A lone tyrosine sits among the lysines, arginine and acidic side chains of a mostly helical site on a cell division protein from Campylobacteraceae. That protein is the target, and the binder is an antibody Fv. Every structure and outcome here is a computational prediction, and none has been measured.

The target sequence is: MNQNEINDLMYEVSVLLEAVLYFAGVDKKYLRKAAEVYVEMIDEALDDKDLKGVDEVIEVVKFLKADHPEFFKK

The starting design is: VH: QVQLQESGPGLVKPSQTLSLTCSFSGFSLDPDKLEFGWIRQPSGKGLEWLAHIRYRGVTIYNPSLKSRLTISKDTSKNQVSLKITSVTAADTAVYFCAHLKPSANYPDYWGQGTLVTVSS VL: DIQMTQSTSSLSASVGDRVTITCRASQSIYADLNWYQQKPGKAVKLLIYYAENLQSGVPSRFSGSGSGTDYTLTISSLQQEDFATYFCQQGLLGLITFGQGTKLEIK

Modelled complex:
Amino acid sequence: MNQNEINDLMYEVSVLLEAVLYFAGVDKKYLRKAAEVYVEMIDEALDDKDLKGVDEVIEVVKFLKADHPEFFKK
Amino acid sequence: QVQLQESGPGLVKPSQTLSLTCSFSGFSLDPDKLEFGWIRQPSGKGLEWLAHIRYRGVTIYNPSLKSRLTISKDTSKNQVSLKITSVTAADTAVYFCAHLKPSANYPDYWGQGTLVTVSS
Amino acid sequence: DIQMTQSTSSLSASVGDRVTITCRASQSIYADLNWYQQKPGKAVKLLIYYAENLQSGVPSRFSGSGSGTDYTLTISSLQQEDFATYFCQQGLLGLITFGQGTKLEIK
């Protein structure tokens, strides 16, 4: 996989994360910021939890909603 | 109640290292998870972010000053420190310690500040 | 590096006035825009976080709005204690920068 293919894949992953956050209830104006915070809090959200696969993403989104309710639609 | 108290030398000679300490208390969160930063304000001027320290010790520095700055946190003493090497008159300012919520890049509680003057 | 510009350095107003302070970013900051109040001899106080969210303990006469590059702080009915200097701040990617400040003075 060359660097252009890696960059394209990373773009797709970042856009999919924003879409996940959107459908989880994040207000559209906060999508990019919420994605940044999601990435920064992964280690804290999953600390000492034995989660794998999609359950990791679900847990981080739950943690984000509890810790940053201001990003979410009222 | 949350408290932040800056302590510094008051006066520092040019070319020396400026050392600042902030004592913190009253937070309910595990000290390893607390995030703090340093901001300065020269007399009559705006605010300049210097550095902050994140969850479990990750450090972020103002890129224009990075080569001169060191931030550290000592959870056993409930202190966060800042060092600035090779100071000049341009480093004369009031220095503030501040708390940031985890994963947030905005200071939500500030100390009162401590004046540091760089003078021959 | 993201520059934050407060085009008005000083603003005169009377008690009871509606006051608007503006802040402009050199690029989109995705509502990562925070407002602070600074008074001589007092700790700097957070007013608004993430563009429009009122910090606990801050009076409801303060509000924030904006998106993209353009943001505003509004004081709906100015009180005597509101005469201070106001700063905006962005924190995108952990690289914190402040506006130059807007001093609000008694007319």

Numbering runs sequentially along each chain, not by an antibody scheme. At the start, VL meets that tyrosine, target Tyr30, and its surroundings, while CDR-H2 of VH faces target Glu40, Glu44 and Asp47. Each variant is built on and compared with the best design so far, called the template.

What does VL Y49R+Y50R+L92I do to the interaction with the target? It is predicted to loosen it greatly. In the template, VL Tyr50 lies against target Tyr30, Lys33, Glu70 and Phe71, VL Tyr49 rests on target Glu70, and VL Leu92 only grazes target Glu36. The variant cannot be placed reliably. Arginines may be poor replacements for rings beside a lysine, though no single substitution can be blamed.

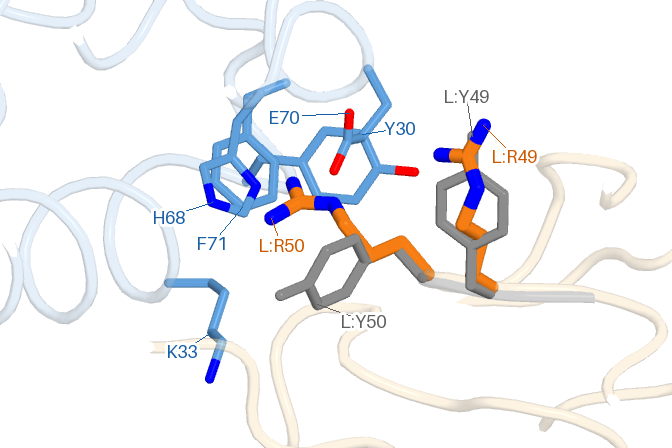
VL Y49R+Y50R is overlaid on the template's pose near target Tyr30, Lys33, Glu70 and Phe71, with old side chains gray, new ones orange and target residues blue. The close-ups each come from a single predicted structure, whose polar contacts are dashed; a bond that most other predictions lack is treated as absent in the text.

Judge VH R54K + VL Y30T+D32S: does predicted binding drop? Yes, steeply, and no credible complex emerges. The template pairs VH Arg54 with target Glu40, VL Tyr30 with target Arg32, and VL Asp32 with target Lys33. Lysine keeps the charge, but threonine gives up a ring and serine an acid, so several losses may add up.

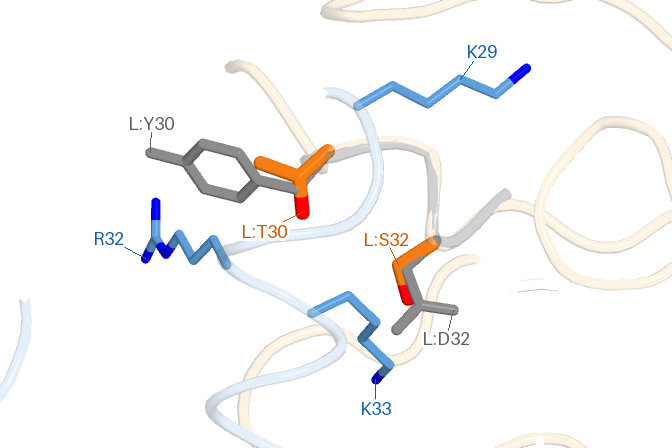
VL Y30T+D32S is shown with target Lys29, Arg32 and Lys33.

Would you expect VH S103R + VL Y49T to loosen the binder's hold? Yes, the modelled hold loosens greatly, leaving the binding position uncertain. VH Ser103 skims target Val37, Glu40, Met41 and His68, where arginine may not fit. Removing the VL Tyr49 ring from target Glu70 could equally be responsible.

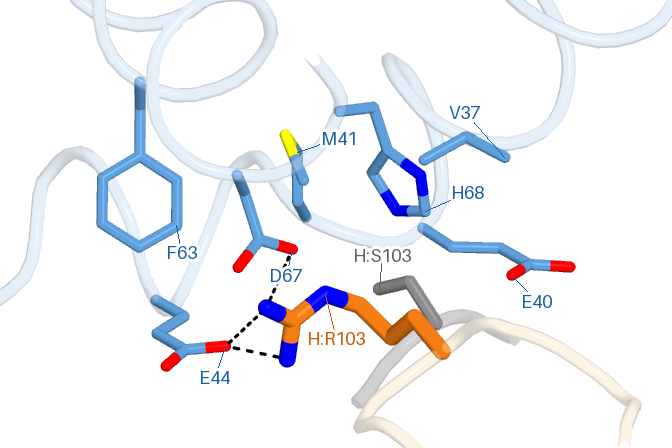
VH S103R is shown with target Val37, Glu40, Met41 and His68.

Can VL A31E out-bind the template? No, it is predicted to fall far short. VL Ala31 in CDR-L1 sits against target Tyr30. Nearby target Lys29 might seem to invite an acid, yet the variant has no dependable bound structure. One possible reason is the cost of stripping water from a carboxylate beside a ring.

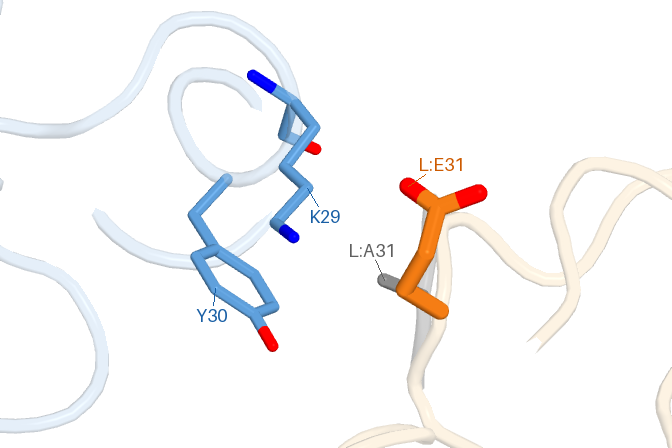
VL A31E appears beside target Lys29 and Tyr30.

Is the effect of VH Y55L on predicted affinity positive, negative or null? About null, so the template stays. Leucine leans on target Glu44 as tyrosine did, suggesting that this contact needs no ring. VH Lys33 gains a salt bridge to target Glu44 and VH Arg56 reaches target Asp43, while VL Asn53 loses its packing against target Glu70.

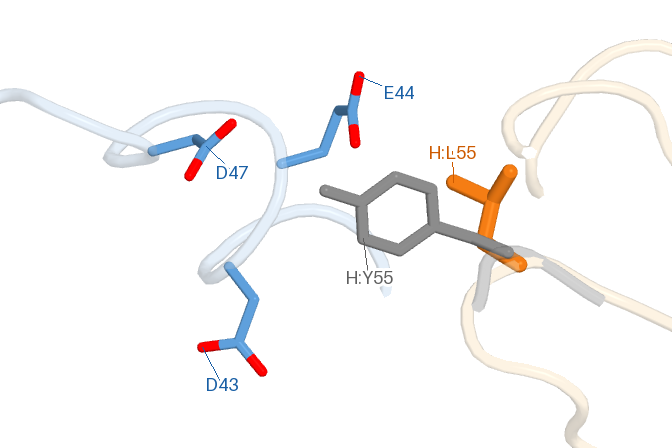
VH Y55L is shown with target Asp43, Glu44 and Asp47.

What does VH R56K + VL N53H+Q55E do to the interaction? Nothing notable in the prediction, and the variant is not kept. VH Lys56 loses the arginine's salt bridge to target Asp47. VL His53 retains the asparagine's contacts with target Tyr30 and Glu70 and adds a hydrogen bond to the latter's backbone. VL position 55 makes no lasting contact either way. A gain may be cancelling a loss.

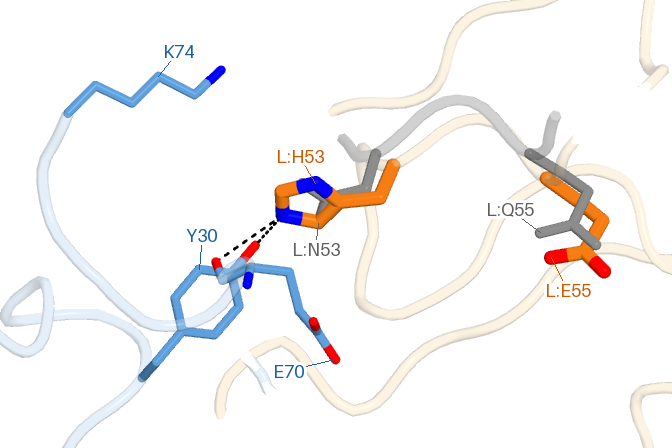
VL N53H+Q55E is drawn with target Tyr30, Glu70 and Lys74.

Judge VH P102S+A104G: does binding drop? No, predicted binding climbs, and this becomes the template. In CDR-H3, VH Pro102 only brushed the target, whereas Ser102 makes a backbone hydrogen bond with target His68. VH Gly104 lightly touches target Lys33 and His68, where alanine had no stable contact. VH Lys101 gains a salt bridge and a hydrogen bond to target Asp67, and VH Tyr55 settles against target Asp43. A more flexible loop plausibly fits better, but the credit belongs to the pair.

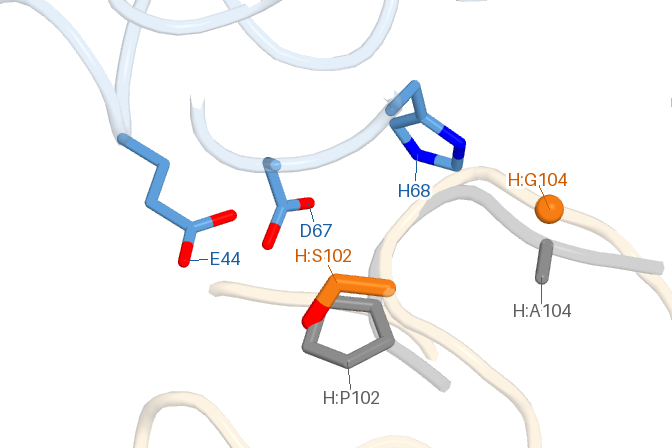
VH P102S+A104G is shown with target Glu44, Asp67 and His68.

Would you expect VH R54H to loosen the hold? Yes, the predicted hold loosens. VH Arg54 lies along target Glu40 and forms a salt bridge with it. Histidine makes no sustained contact, probably because it is shorter and mostly neutral. Contacts also lapse between VH Lys101 and target Asp67 and His68, and between VL Leu93 and target Glu36.

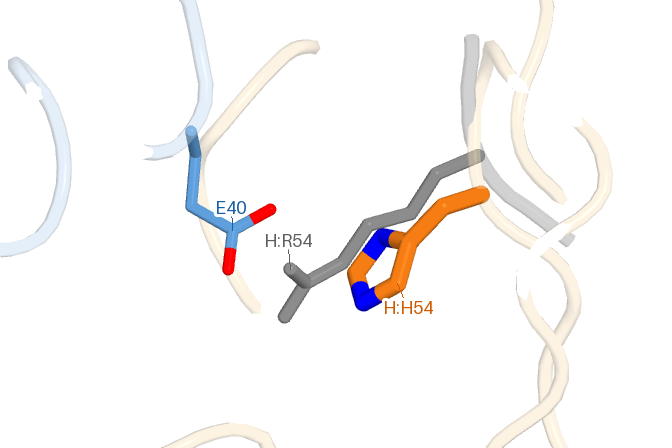
VH R54H appears with target Glu40.

Can VH K33N+N105R out-bind the template? No, its computed binding falls far short, with no trustworthy complex. VH Lys33 only grazes target Glu44, and VH Asn105 skims target Lys33, Glu36 and Glu40. Such faint contacts do not explain the result, although arginine might crowd the interface.

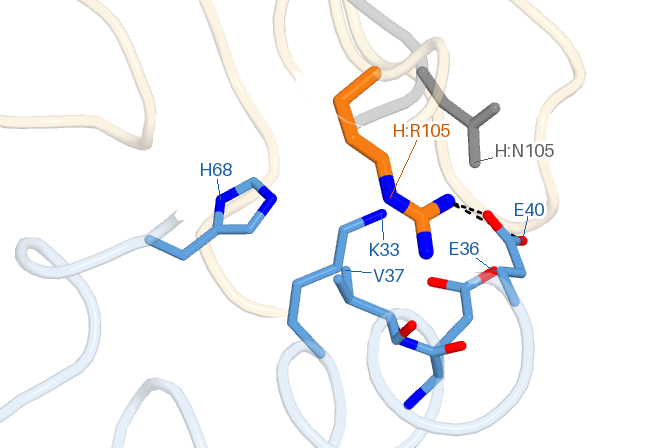
VH N105R is shown with target Lys33, Glu36, Val37 and Glu40.

Is the effect of VL Y30R+N53S on affinity positive, negative or null? Strongly negative in the prediction, which finds no clear placement. VL Tyr30 rests on target Arg32, so an arginine there would face its own charge. Serine may also be too short to replace VL Asn53 against target Tyr30 and Glu70.

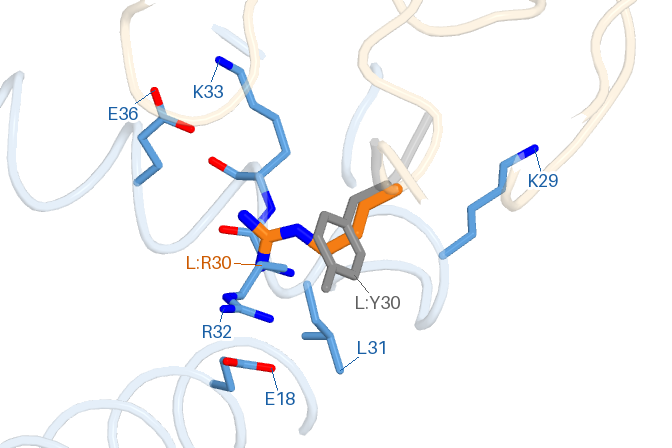
VL Y30R is overlaid on the template's pose near target Lys29, Arg32 and Lys33.

What does VH R56H do to the interaction? It is expected to loosen it. The salt bridge to target Asp47 gives way to a glancing touch on target Asp43, and VH Tyr55 loses its hydrogen bond to target Asp47. This suggests that the arginine contributes, and that its earlier replacement by lysine was offset by the accompanying substitutions or softened by the retained charge.

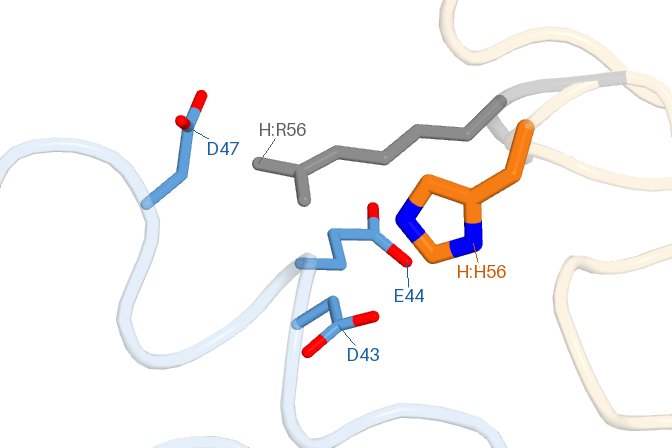
VH R56H is drawn with target Asp43, Glu44 and Asp47.

Judge VH Y55N+N105P + VL D32Q: does modelled binding drop? Yes, sharply, and the bound arrangement becomes uncertain. Asparagine removes the VH ring covering target Asp43 and Glu44, and glutamine removes the VL charge paired with target Lys33. Proline replaces a residue that hardly meets the target, but may distort CDR-H3. These effects cannot be separated.

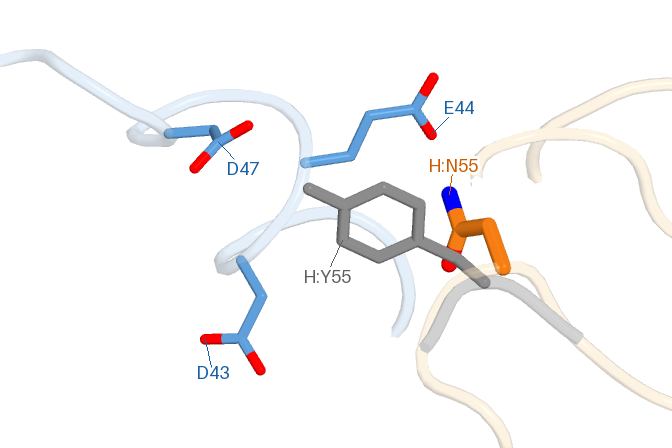
VH Y55N is overlaid on the template's pose near target Asp43, Glu44 and Asp47.

Would you expect VL Y30P+Y50R+N53Q to loosen the hold? Yes, the predicted hold is far looser, with no convincing fit. The variant removes the VL rings that lie against target Arg32 and Tyr30, and lengthens the amide that hydrogen-bonds to the latter. Both variants carrying VL Y50R fare badly, which casts suspicion on it without isolating it.

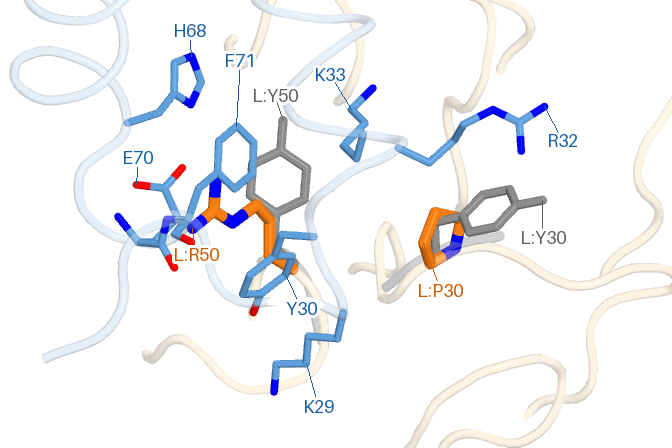
VL Y30P+Y50R is overlaid on the template's pose near target Tyr30, Arg32, Lys33 and Phe71.

Can VL D32Y out-bind the template? No, it falls far short in the prediction and cannot be positioned with confidence. VL Asp32 sits near the like charge of target Glu36, but also packs against target Lys33 and forms a salt bridge with it. Losing that pairing, adding bulk, or both probably outweighs any relief from repulsion.

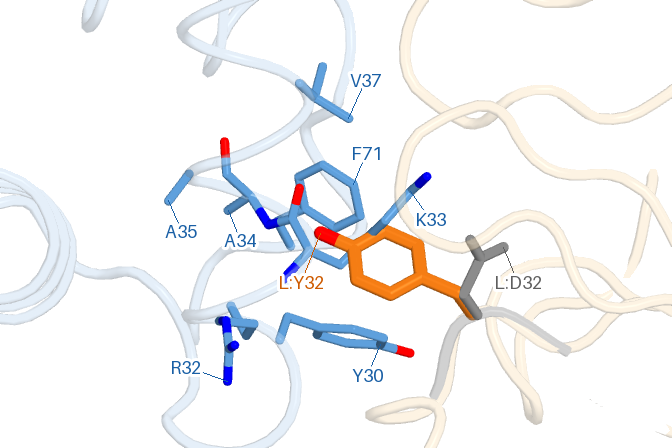
VL D32Y is overlaid on the template's pose near target Tyr30, Arg32, Lys33 and Val37.

Is the effect of VL A31M on computed affinity positive, negative or null? Positive, and the substitution joins the template. Methionine keeps alanine's contact with target Tyr30 and extends to target Lys29. Elsewhere, VH Tyr55 gains packing against target Asp47, and VH Asn105 a hydrogen bond to target Glu40. Since a long nonpolar chain fits, glutamate's trouble here was more likely charge than size.

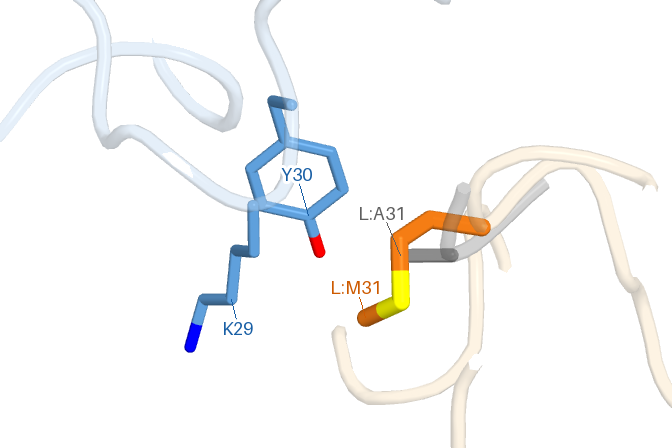
VL A31M appears beside target Lys29 and Tyr30.

What does VH Y55F + VL L92I+L93N do to the interaction? It is predicted to tighten it, and all three substitutions are carried forward. VH Phe55 still covers target Asp43, Glu44 and Asp47, but lacks tyrosine's hydrogen bond to the last. VL Ile92 remains marginal, and VL Asn93 keeps the backbone hydrogen bond with target Glu36 while losing leucine's packing. The contacts do not explain the gain.

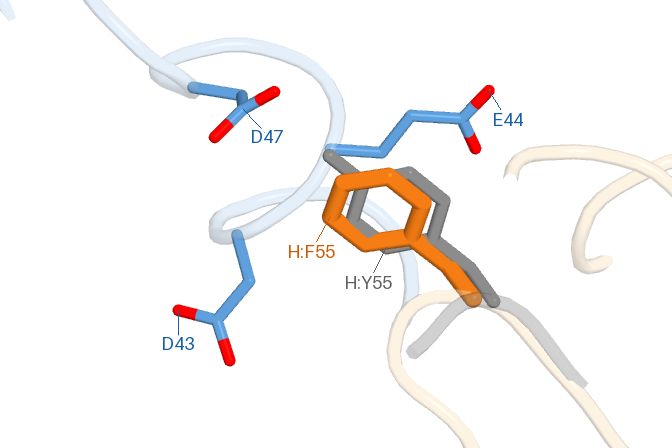
VH Y55F is shown with target Asp43, Glu44 and Asp47.

Judge VH R56T: does binding drop? Yes, predicted binding drops. Threonine loses the salt bridge to target Asp47 and finds no steady partner, while VH Arg54 and Phe55 lose packing against target Glu40 and Asp43, respectively. A new salt bridge from VH Lys33 to target Asp47 apparently cannot compensate, even with VH Glu35 no longer close to target Glu44.

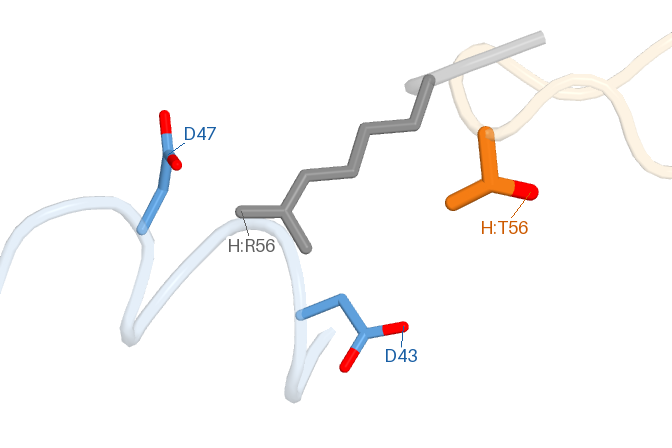
VH R56T is drawn with target Asp43 and Asp47.

The best design overall carries VH Y55F+P102S+A104G and VL A31M+L92I+L93N. It is predicted to bind far better than the start, with a confidently modelled interface.

Its sequence is: VH: QVQLQESGPGLVKPSQTLSLTCSFSGFSLDPDKLEFGWIRQPSGKGLEWLAHIRFRGVTIYNPSLKSRLTISKDTSKNQVSLKITSVTAADTAVYFCAHLKSSGNYPDYWGQGTLVTVSS VL: DIQMTQSTSSLSASVGDRVTITCRASQSIYMDLNWYQQKPGKAVKLLIYYAENLQSGVPSRFSGSGSGTDYTLTISSLQQEDFATYFCQQGINGLITFGQGTKLEIK

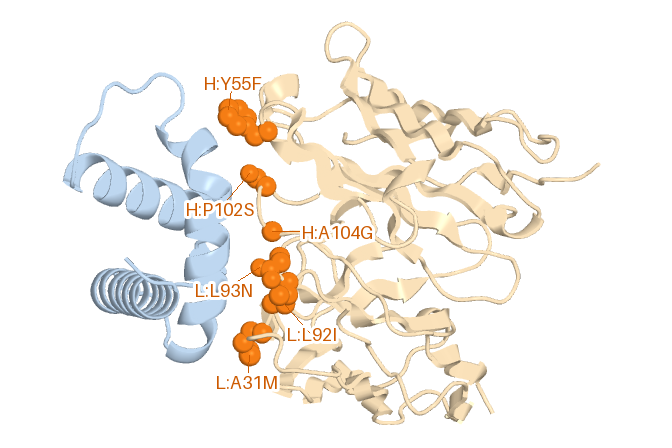
The final complex shows the target in pale blue and the binder in pale orange, with side chains that differ from the start as orange spheres.

The predictions favor a binder that matches two different surfaces. Around target Tyr30 and its basic neighbours, they favor a nonpolar methionine at VL 31 and a small acid at VL 32 for target Lys33. The tyrosines at VL 30, 49 and 50 also look worth keeping, although they were replaced only alongside other substitutions.

Along the acidic stretch from target Glu40 to Asp47, they favor arginines at VH 54 and 56. In the final model, VH Arg54 packs against target Glu40 and hydrogen-bonds to its backbone, while VH Arg56 pairs with target Asp47. Between them, VH 55 suits a sizeable packing side chain and needs no hydroxyl. Serine at VH 102 together with glycine at VH 104 appears to help CDR-H3 engage target Asp67 and His68.

The predictions disfavor glutamate at VL 31, tyrosine at VL 32, and shorter, neutral replacements for the CDR-H2 arginines. Positive charge seems to help only where it fits, since every variant introducing an arginine is predicted to bind far worse.